Client: My target is the XisI protein from Bacteroidota: MEKVEKYKKIARDIVEDLGKRLHGNGDIETQVITDEDHGQYLVFNNGWRDGQHRIYGSIAHIEVKKDGKVWLHHDGTDLIIGQMLLDAGVPKKDLVIGFHAPVMRGDTEFAVA

My starting design is a 79-residue minibinder: RREAAKRELRRKFALYPSSPGAIRRLVREFREILAEHGLSASGGRYTDEEMFARLSRFAASGGEGYAEFLAFLDELVRQ

Folding the sequences together gives this model.
């Protein structure tokens, strides 16, 4: 679907921009991880702080599903990735804010699923 | 007016994750939305610190806190 490819480009551009902005420090690597065939776009931190504290996990996770919905599964940033998606052209009706419980998705104009 | 403000507040809340920096931005957004709807006096019942604490809790609580969040919105828009 044409809009699926558009949304994938948006998600890719966002995670690439996040990878540049959130560049890891010292022994922490910030990695952009994508699976274009399955519409998965992640930014991941992997490393150690001060040689003693494990830093491991996704700091952003966007999925573009085949039905044309964009799922924001995780936002560990202060940048408000949901707003970045809206500003880049994902309409509210196609955006699911997946890090909030389903009961919270009603009456927001965002997609529930 | 009040219903429109509540809808906009819910929508804005829905976009925000629960990190402290995100919630501080959300407090500012809530103040702006209330002002746009002529409800700055109603929002003045809560300091920014009180607003931050409540929104942080609601963002972290999942679905169990949602009824309390909706009641909080009713308080924010009540004259």
């Amino acid at each position: 679907m044409e809009k699926v490819e558009k949304y994938k480009k948006i998600a890719r551009d966002i995670v690439e921009d996040l990878g540049k902005r959130l560049h890891g420090n010292g022994d922490i690597e910030t990695q952009v991880i994508t699976d274009e065939d399955h519409g998965q776009y992640l930014v991941f931190n992997n490393g150690w702080r001060d040689g003693q504290h494990r830093i491991y996990g996704s700091i952003a996770h966007i999925e573009v599903k085949k039905d044309g919905k964009v799922w924001l599964h995780h936002d560990g940033t202060d940048l408000i990735i949901g707003q970045m998606l809206l500003d880049a052209g994902v309409p509210k009706k196609d955006l699911v804010i997946g890090f909030h419980a389903p009961v919270m998705r009603g009456d927001t104009e965002f997609a529930v699923a | 007016r009040r219903e429109a403000a509540k809808r906009e507040l819910r929508r804005k809340f829905a976009l925000y994750p629960s990190s402290p920096g995100a919630i501080r931005r959300l407090v500012r957004e809530f103040r702006e939305i209330l002002a746009e709807h002529g409800l700055s006096a109603s929002g003045g019942r809560y300091t920014d610190e009180e607003m931050f604490a409540r929104l942080s809790r609601f963002a972290a609580s999942g679905g169990e806190g949602y009824a309390e969040f909706l009641a909080f919105l009713d308080e924010l828009v009540r004259q």

Where do they meet?

Consultant: Every structure and binding outcome here is a computed prediction, not a measurement. The binder leads with its first helix and the following loop. Its Leu15 rests against a largely nonpolar patch formed by target Gly82, Leu86 and Phe110, while binder Phe13, Ala14 and Tyr16 make backbone hydrogen bonds with target His100. Acidic target residues flank this area: Glu109 pairs with binder Arg11, and Asp78 meets binder Ser19 and Arg25. From the fifth helix, binder Tyr66 leans on target Val103 and Met104.

Client: Is complex formation favoured or disfavoured by R25K?

Consultant: Favoured, in the prediction. Binder Arg25, in the second helix, hydrogen bonds to the backbone of target Asp78, and lysine does the same. Both offer a positive charge to an acidic loop, so the contacts don't explain the gain. This mutant becomes the incumbent, the best design so far, on which further mutations are made.

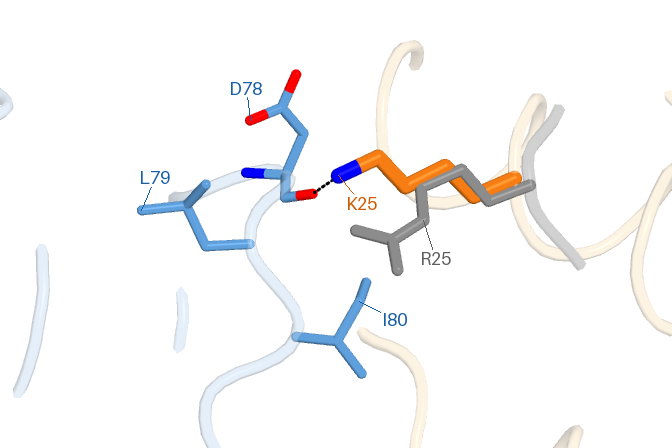
R25K beside target Asp78, Leu79 and Ile80, with the old side chain in gray, the new one in orange and target residues in blue. Here and below, any dashes link polar atoms that lie close in one sampled model; the description keeps to bonds found in a majority of the models.

Client: Should I expect L15F with P17R to leave binding intact, or change it?

Consultant: Expect a large change for the worse. In the incumbent, Leu15 sits against target Gly82, Gln83, Leu86 and Phe110, and loop residue Pro17 against target Asp75 and Phe99. The mutant cannot be placed reliably on the target. Phenylalanine may crowd the patch, or losing proline may loosen the loop, but I can't separate the effects.

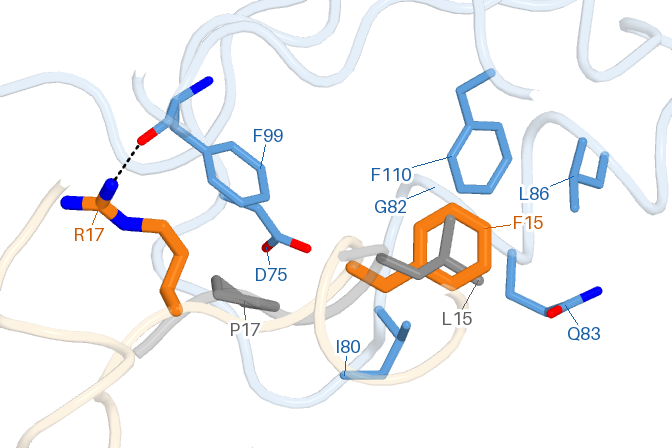
L15F and P17R among target Asp75, Gly82, Gln83, Leu86, Phe99 and Phe110.

Client: Assuming a mutant with Y16R and Y66E were built, would it beat the incumbent?

Consultant: Probably not; it is predicted to fall far short. Binder Tyr16 lies against target Ile80, and binder Tyr66 against target Met104. Both mutations put a charge where an aromatic ring meets a nonpolar side chain. That is a plausible cost, though there is no dependable model of the new contacts.

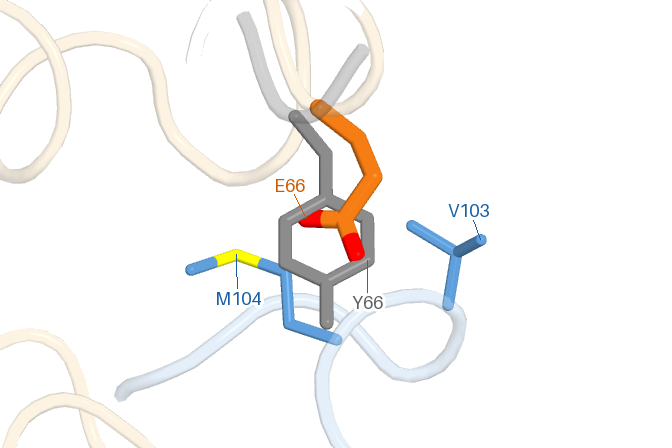
Y66E near target Val103 and Met104, with the mutant laid onto the incumbent's pose.

Client: Would L15F with Y66Q help or hurt the interaction?

Consultant: Hurt, and badly, by the prediction. Binder Phe15 keeps leucine's partners and also reaches target Ile80 and Ile97. Binder Gln66 only grazes target Val103 and Met104, whereas tyrosine rests on the methionine. Touching more residues need not mean fitting better: the ring may be too bulky at 15, the lost packing at 66 may matter, or both.

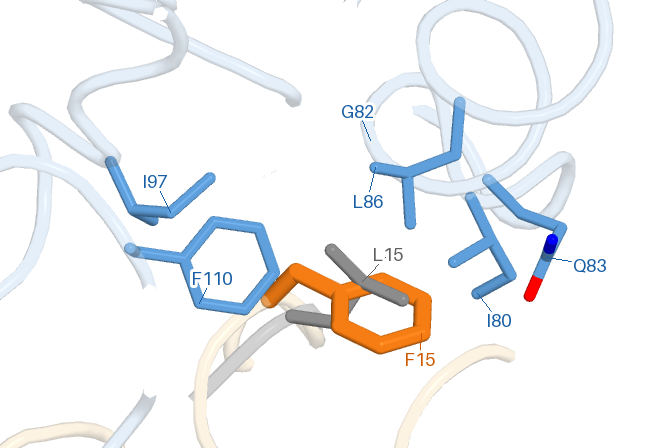
L15F among target Ile80, Gly82, Gln83, Leu86, Ile97 and Phe110.

Client: Tell me whether Y16Q with Y66W leaves binding better or worse than the incumbent's.

Consultant: Far worse, as modelled. No trustworthy arrangement of the complex emerges, so I can't say whether tryptophan could take over binder Tyr66's contact with target Met104. Glutamine at 16 would probably cover target Ile80 less well than a ring does, but either mutation could be responsible.

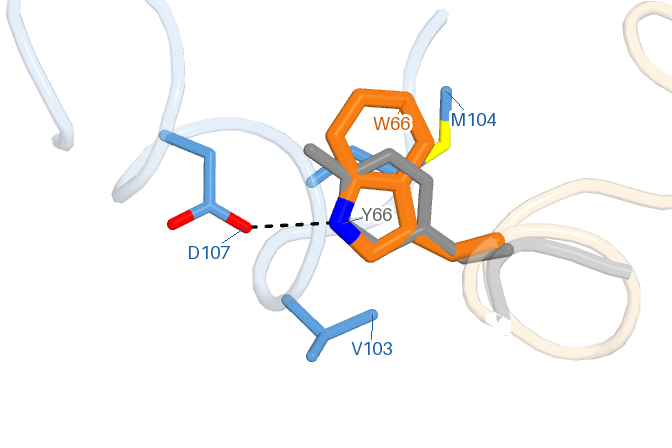
Y66W beside target Val103, Met104 and Asp107.

Client: Following R11F and P17K, how does the binder compare with the incumbent?

Consultant: Its predicted binding is much worse. Phenylalanine cannot reproduce binder Arg11's salt bridge to target Glu109, and lysine replaces the rigid proline that meets target Asp75 and Phe99 with a flexible, charged chain. Either might unsettle the interface; the mutant's position is too uncertain to tell.

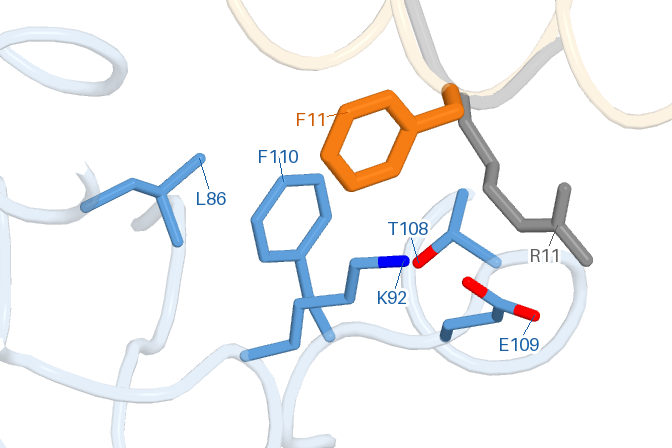
R11F near target Lys92, Thr108, Glu109 and Phe110.

Client: Does R7Q favour or disfavour complex formation?

Consultant: Neither; predicted binding is about the same. Position 7 lies in the binder's first helix, and neither arginine nor glutamine there keeps a lasting contact with the target, which fits the result. The incumbent still carries R25K alone.

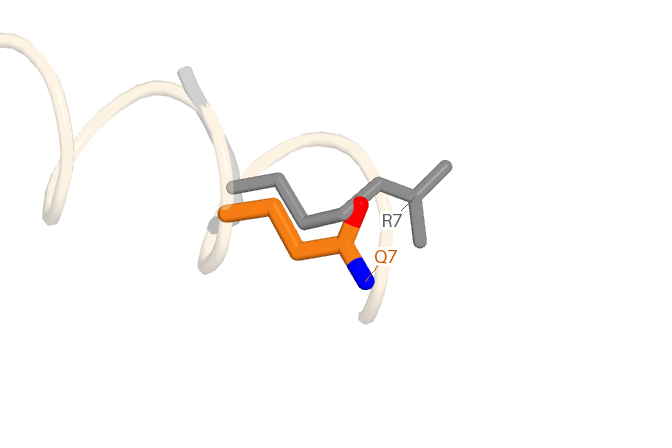
R7Q, with no target residue close enough to be drawn.

Client: Should I expect Y16L to preserve binding, or change it?

Consultant: Change it, with a large predicted loss. Binder Tyr16 provides packing against target Ile80 and a backbone hydrogen bond with target His100, and with leucine the complex has no convincing geometry. This mutation stands alone, so the loss belongs to position 16. Being nonpolar is apparently not enough; the broad ring may also support the loop's shape.

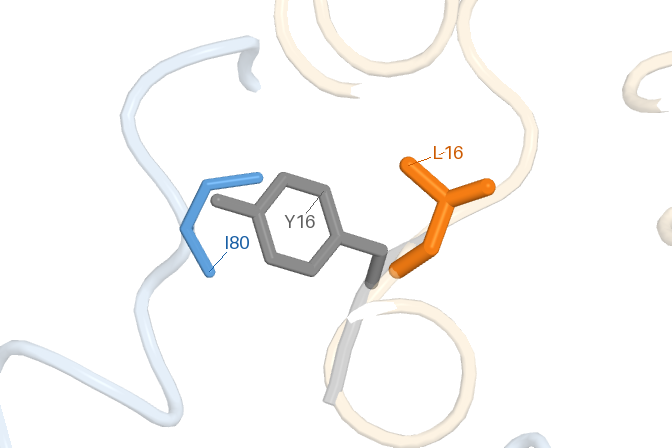
Y16L beside target Ile80.

Client: If a mutant with A14F and G62L were built, would it outdo the incumbent?

Consultant: Probably not; its computed binding is weaker. Binder Ala14, in the first helix, touches target Thr108 and Phe110. Phenylalanine keeps these and its backbone bond, and spreads onto target Ile97, His100, Met104 and Arg105. Binder loop position 62 only brushes the target as either glycine or leucine. Meanwhile, binder Tyr16 loses its backbone hydrogen bond with target His100, suggesting that added bulk at one position or the other shifts the Tyr16 loop.

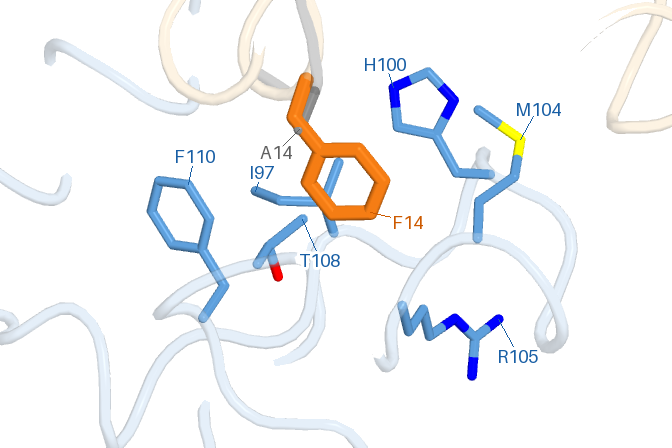
A14F among target Ile97, His100, Met104, Arg105, Thr108 and Phe110.

Client: Would F13Y together with L15Q help or hurt?

Consultant: Hurt severely, according to the prediction. In the first helix, binder Tyr13 retains phenylalanine's contact with target Met104 and makes a backbone hydrogen bond with target His100. Binder Gln15 hydrogen bonds to target Gln83 and still meets Phe110, but gives up leucine's packing on Gly82 and Leu86. I suspect a polar amide suits that greasy patch poorly, although the paired mutations leave this unproven.

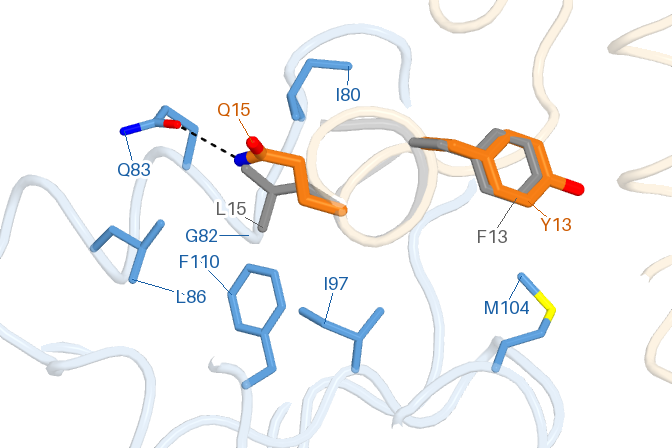
L15Q and F13Y with target Gly82, Gln83, Leu86, Met104 and Phe110.

Client: Tell me whether R11K with A14P makes binding better or worse.

Consultant: Much worse, as computed. Binder Lys11 preserves the salt bridge to target Glu109 but loses touch with Thr108. Binder Pro14 keeps alanine's contacts, yet the backbone bond between binder Tyr16 and target His100 disappears. Proline lacks an amide hydrogen and restricts the backbone, so it may distort the end of the helix. Binder Tyr66 gains a hydrogen bond to target Asp107, evidently without making up the difference.

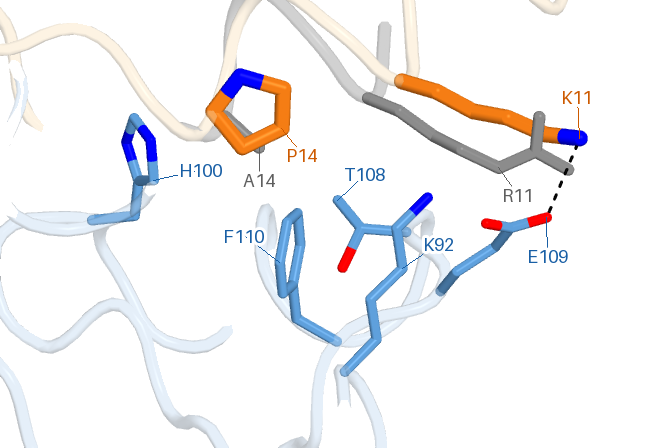
A14P and R11K near target Lys92, His100, Thr108, Glu109 and Phe110.

Client: After K25D and Y66D, how does the binder compare with the incumbent?

Consultant: It is predicted to bind worse. Binder Asp25 loses lysine's hydrogen bond to the backbone of target Asp78, and its negative charge seems ill suited to that acidic loop. Binder Asp66 still meets target Met104 and adds hydrogen bonds to His100 and the Ala101 backbone, while binder Arg10 gains contacts nearby. However, binder Tyr16 again loses its bond with target His100, and binder Pro17 leaves target Phe99. The new contacts appear to come at the loop's expense.

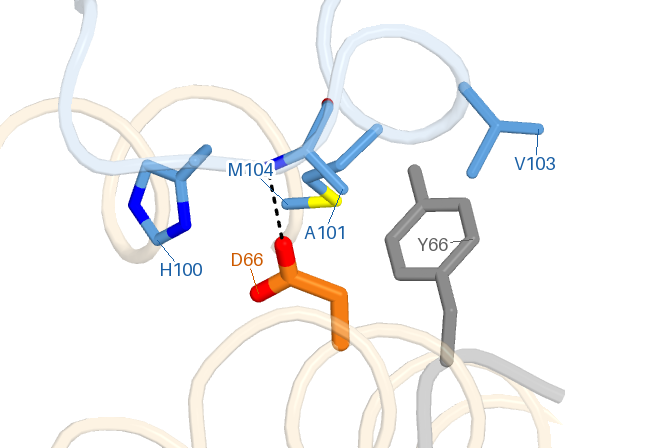
Y66D beside target His100, Ala101, Val103 and Met104.

Client: Is complex formation favoured or disfavoured by A14H with S19N?

Consultant: Favoured, as modelled. Binder His14 keeps alanine's contacts and adds packing against target Ile97, His100 and Arg105. Unlike in the Phe14 mutant, binder Tyr16 holds on to its backbone bond, so a ring can fit at 14. In the binder's loop, Ser19 bonds to the backbone of target Thr77 in the incumbent, while asparagine's longer amide reaches the backbones of Asp75, Gly76 and Thr77. Either mutation could supply the gain, and both join R25K in the new incumbent.

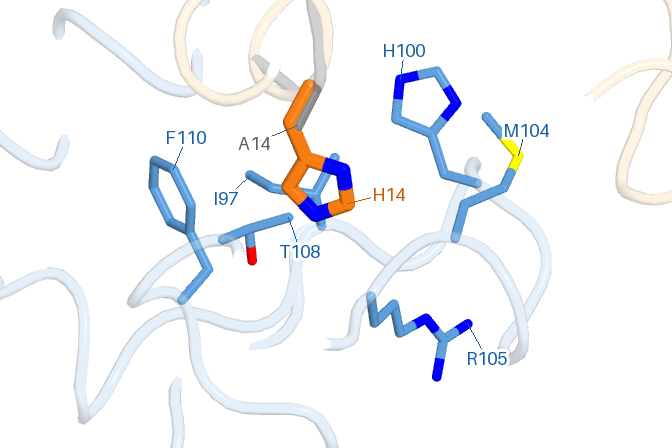
A14H among target Ile97, His100, Met104, Arg105, Thr108 and Phe110.

Client: Should I expect R7E with R11N to leave binding intact, or change it?

Consultant: Expect a change for the better. Binder Arg11 pairs with target Glu109 but also sits near the positive target Lys92. Asparagine sheds both interactions, stays against Thr108 and Glu109, and hydrogen bonds to the Glu109 backbone. Binder Tyr66 also gains packing and a hydrogen bond with target Asp107. Relief of repulsion may contribute, although binder Glu7 brings its own like charge near target Glu109. Neither mutation is isolated, and both pass into the incumbent.

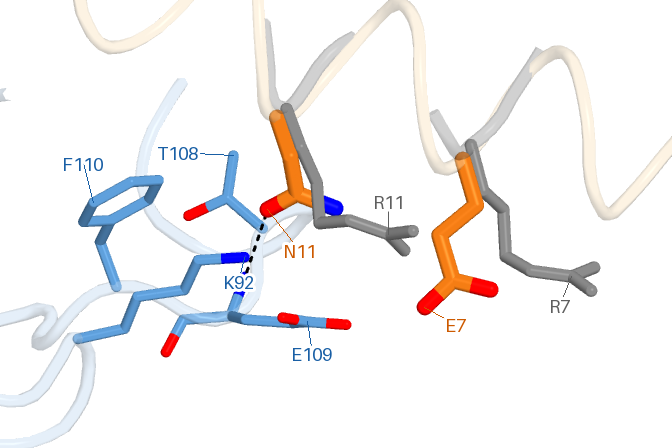
R11N and R7E near target Lys92, Thr108, Glu109 and Phe110.

Client: Assuming a mutant with L15H and A22V were built, would it beat that incumbent?

Consultant: Probably not; predicted binding drops steeply. Binder Leu15 covers target Gly82, Leu86 and Phe110, while binder Ala22, in the second helix, just skims target Thr77, Asp78 and Ile80. The mutant has no reliable placement. Histidine may be too polar or awkwardly shaped for the patch, or valine may crowd the target's loop.

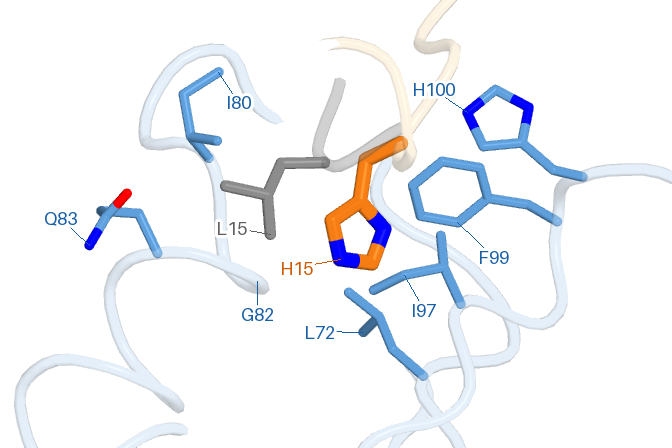
L15H near target Ile80, Gly82, Gln83 and Ile97, with the mutant laid onto the incumbent's pose.

Client: Would K12F help or hurt the interaction?

Consultant: Hurt, the prediction says. Binder Lys12, in the first helix, makes only glancing contact with target Gln83, and phenylalanine finds no consistent partner. So small a change in contacts doesn't explain the loss. Lys12 stays.

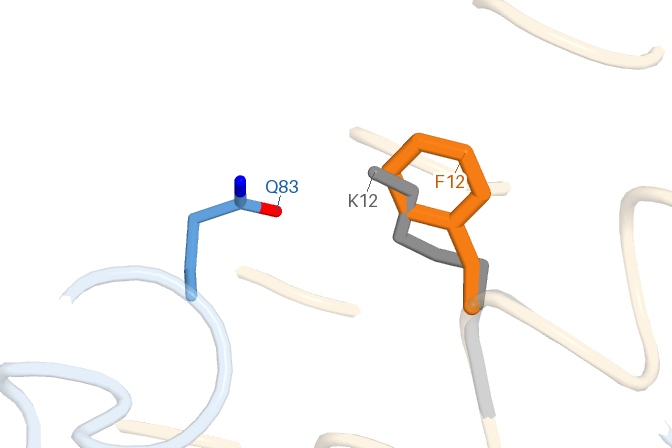
K12F beside target Gln83.

Client: Which design comes out best overall?

Consultant: The one carrying R7E, R11N, A14H, S19N and R25K. Its predicted binding is far better than the starting design's, and its interface is modelled with confidence.

Its sequence is: RREAAKEELRNKFHLYPSNPGAIRKLVREFREILAEHGLSASGGRYTDEEMFARLSRFAASGGEGYAEFLAFLDELVRQ

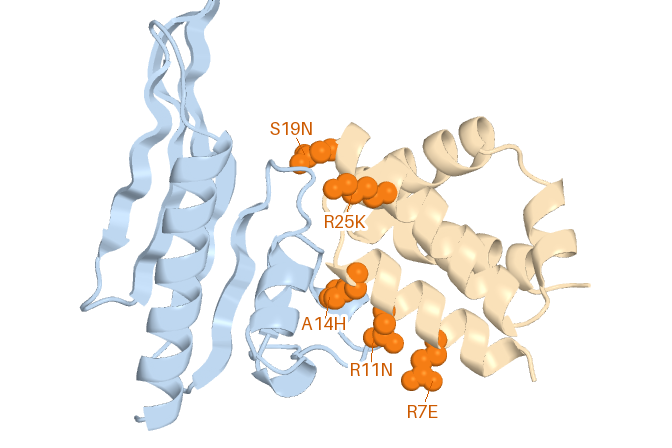
The whole final complex, with the target in pale blue, the binder in pale orange and side chains that differ from the start as orange spheres.

Client: What does this target want from a binder?

Consultant: The predictions favour a nonpolar centre: binder Leu15 on target Gly82, Leu86 and Phe110, binder Tyr16 on target Ile80, and binder Pro17 on target Asp75 and Phe99. Alongside, the binder's aromatic Phe13 and Tyr66 cover target Met104. The evidence is most direct for Tyr16, since the others change only in pairs.

Around that centre, they favour polar side chains that reach the target's backbone: binder Asn11 to Glu109, Asn19 to the stretch from Asp75 to Thr77, and Lys25 to Asp78. Histidine at binder position 14 fills the space beside target Ile97 and Arg105.

They argue against replacing binder Tyr16 and, less certainly, against rings or polar groups at 15, long positive side chains at 17, proline or phenylalanine at 14, and an acid at 25. Avoid gaining contacts at the cost of the backbone bond between binder Tyr16 and target His100: every mutant modelled as losing it is predicted to bind worse.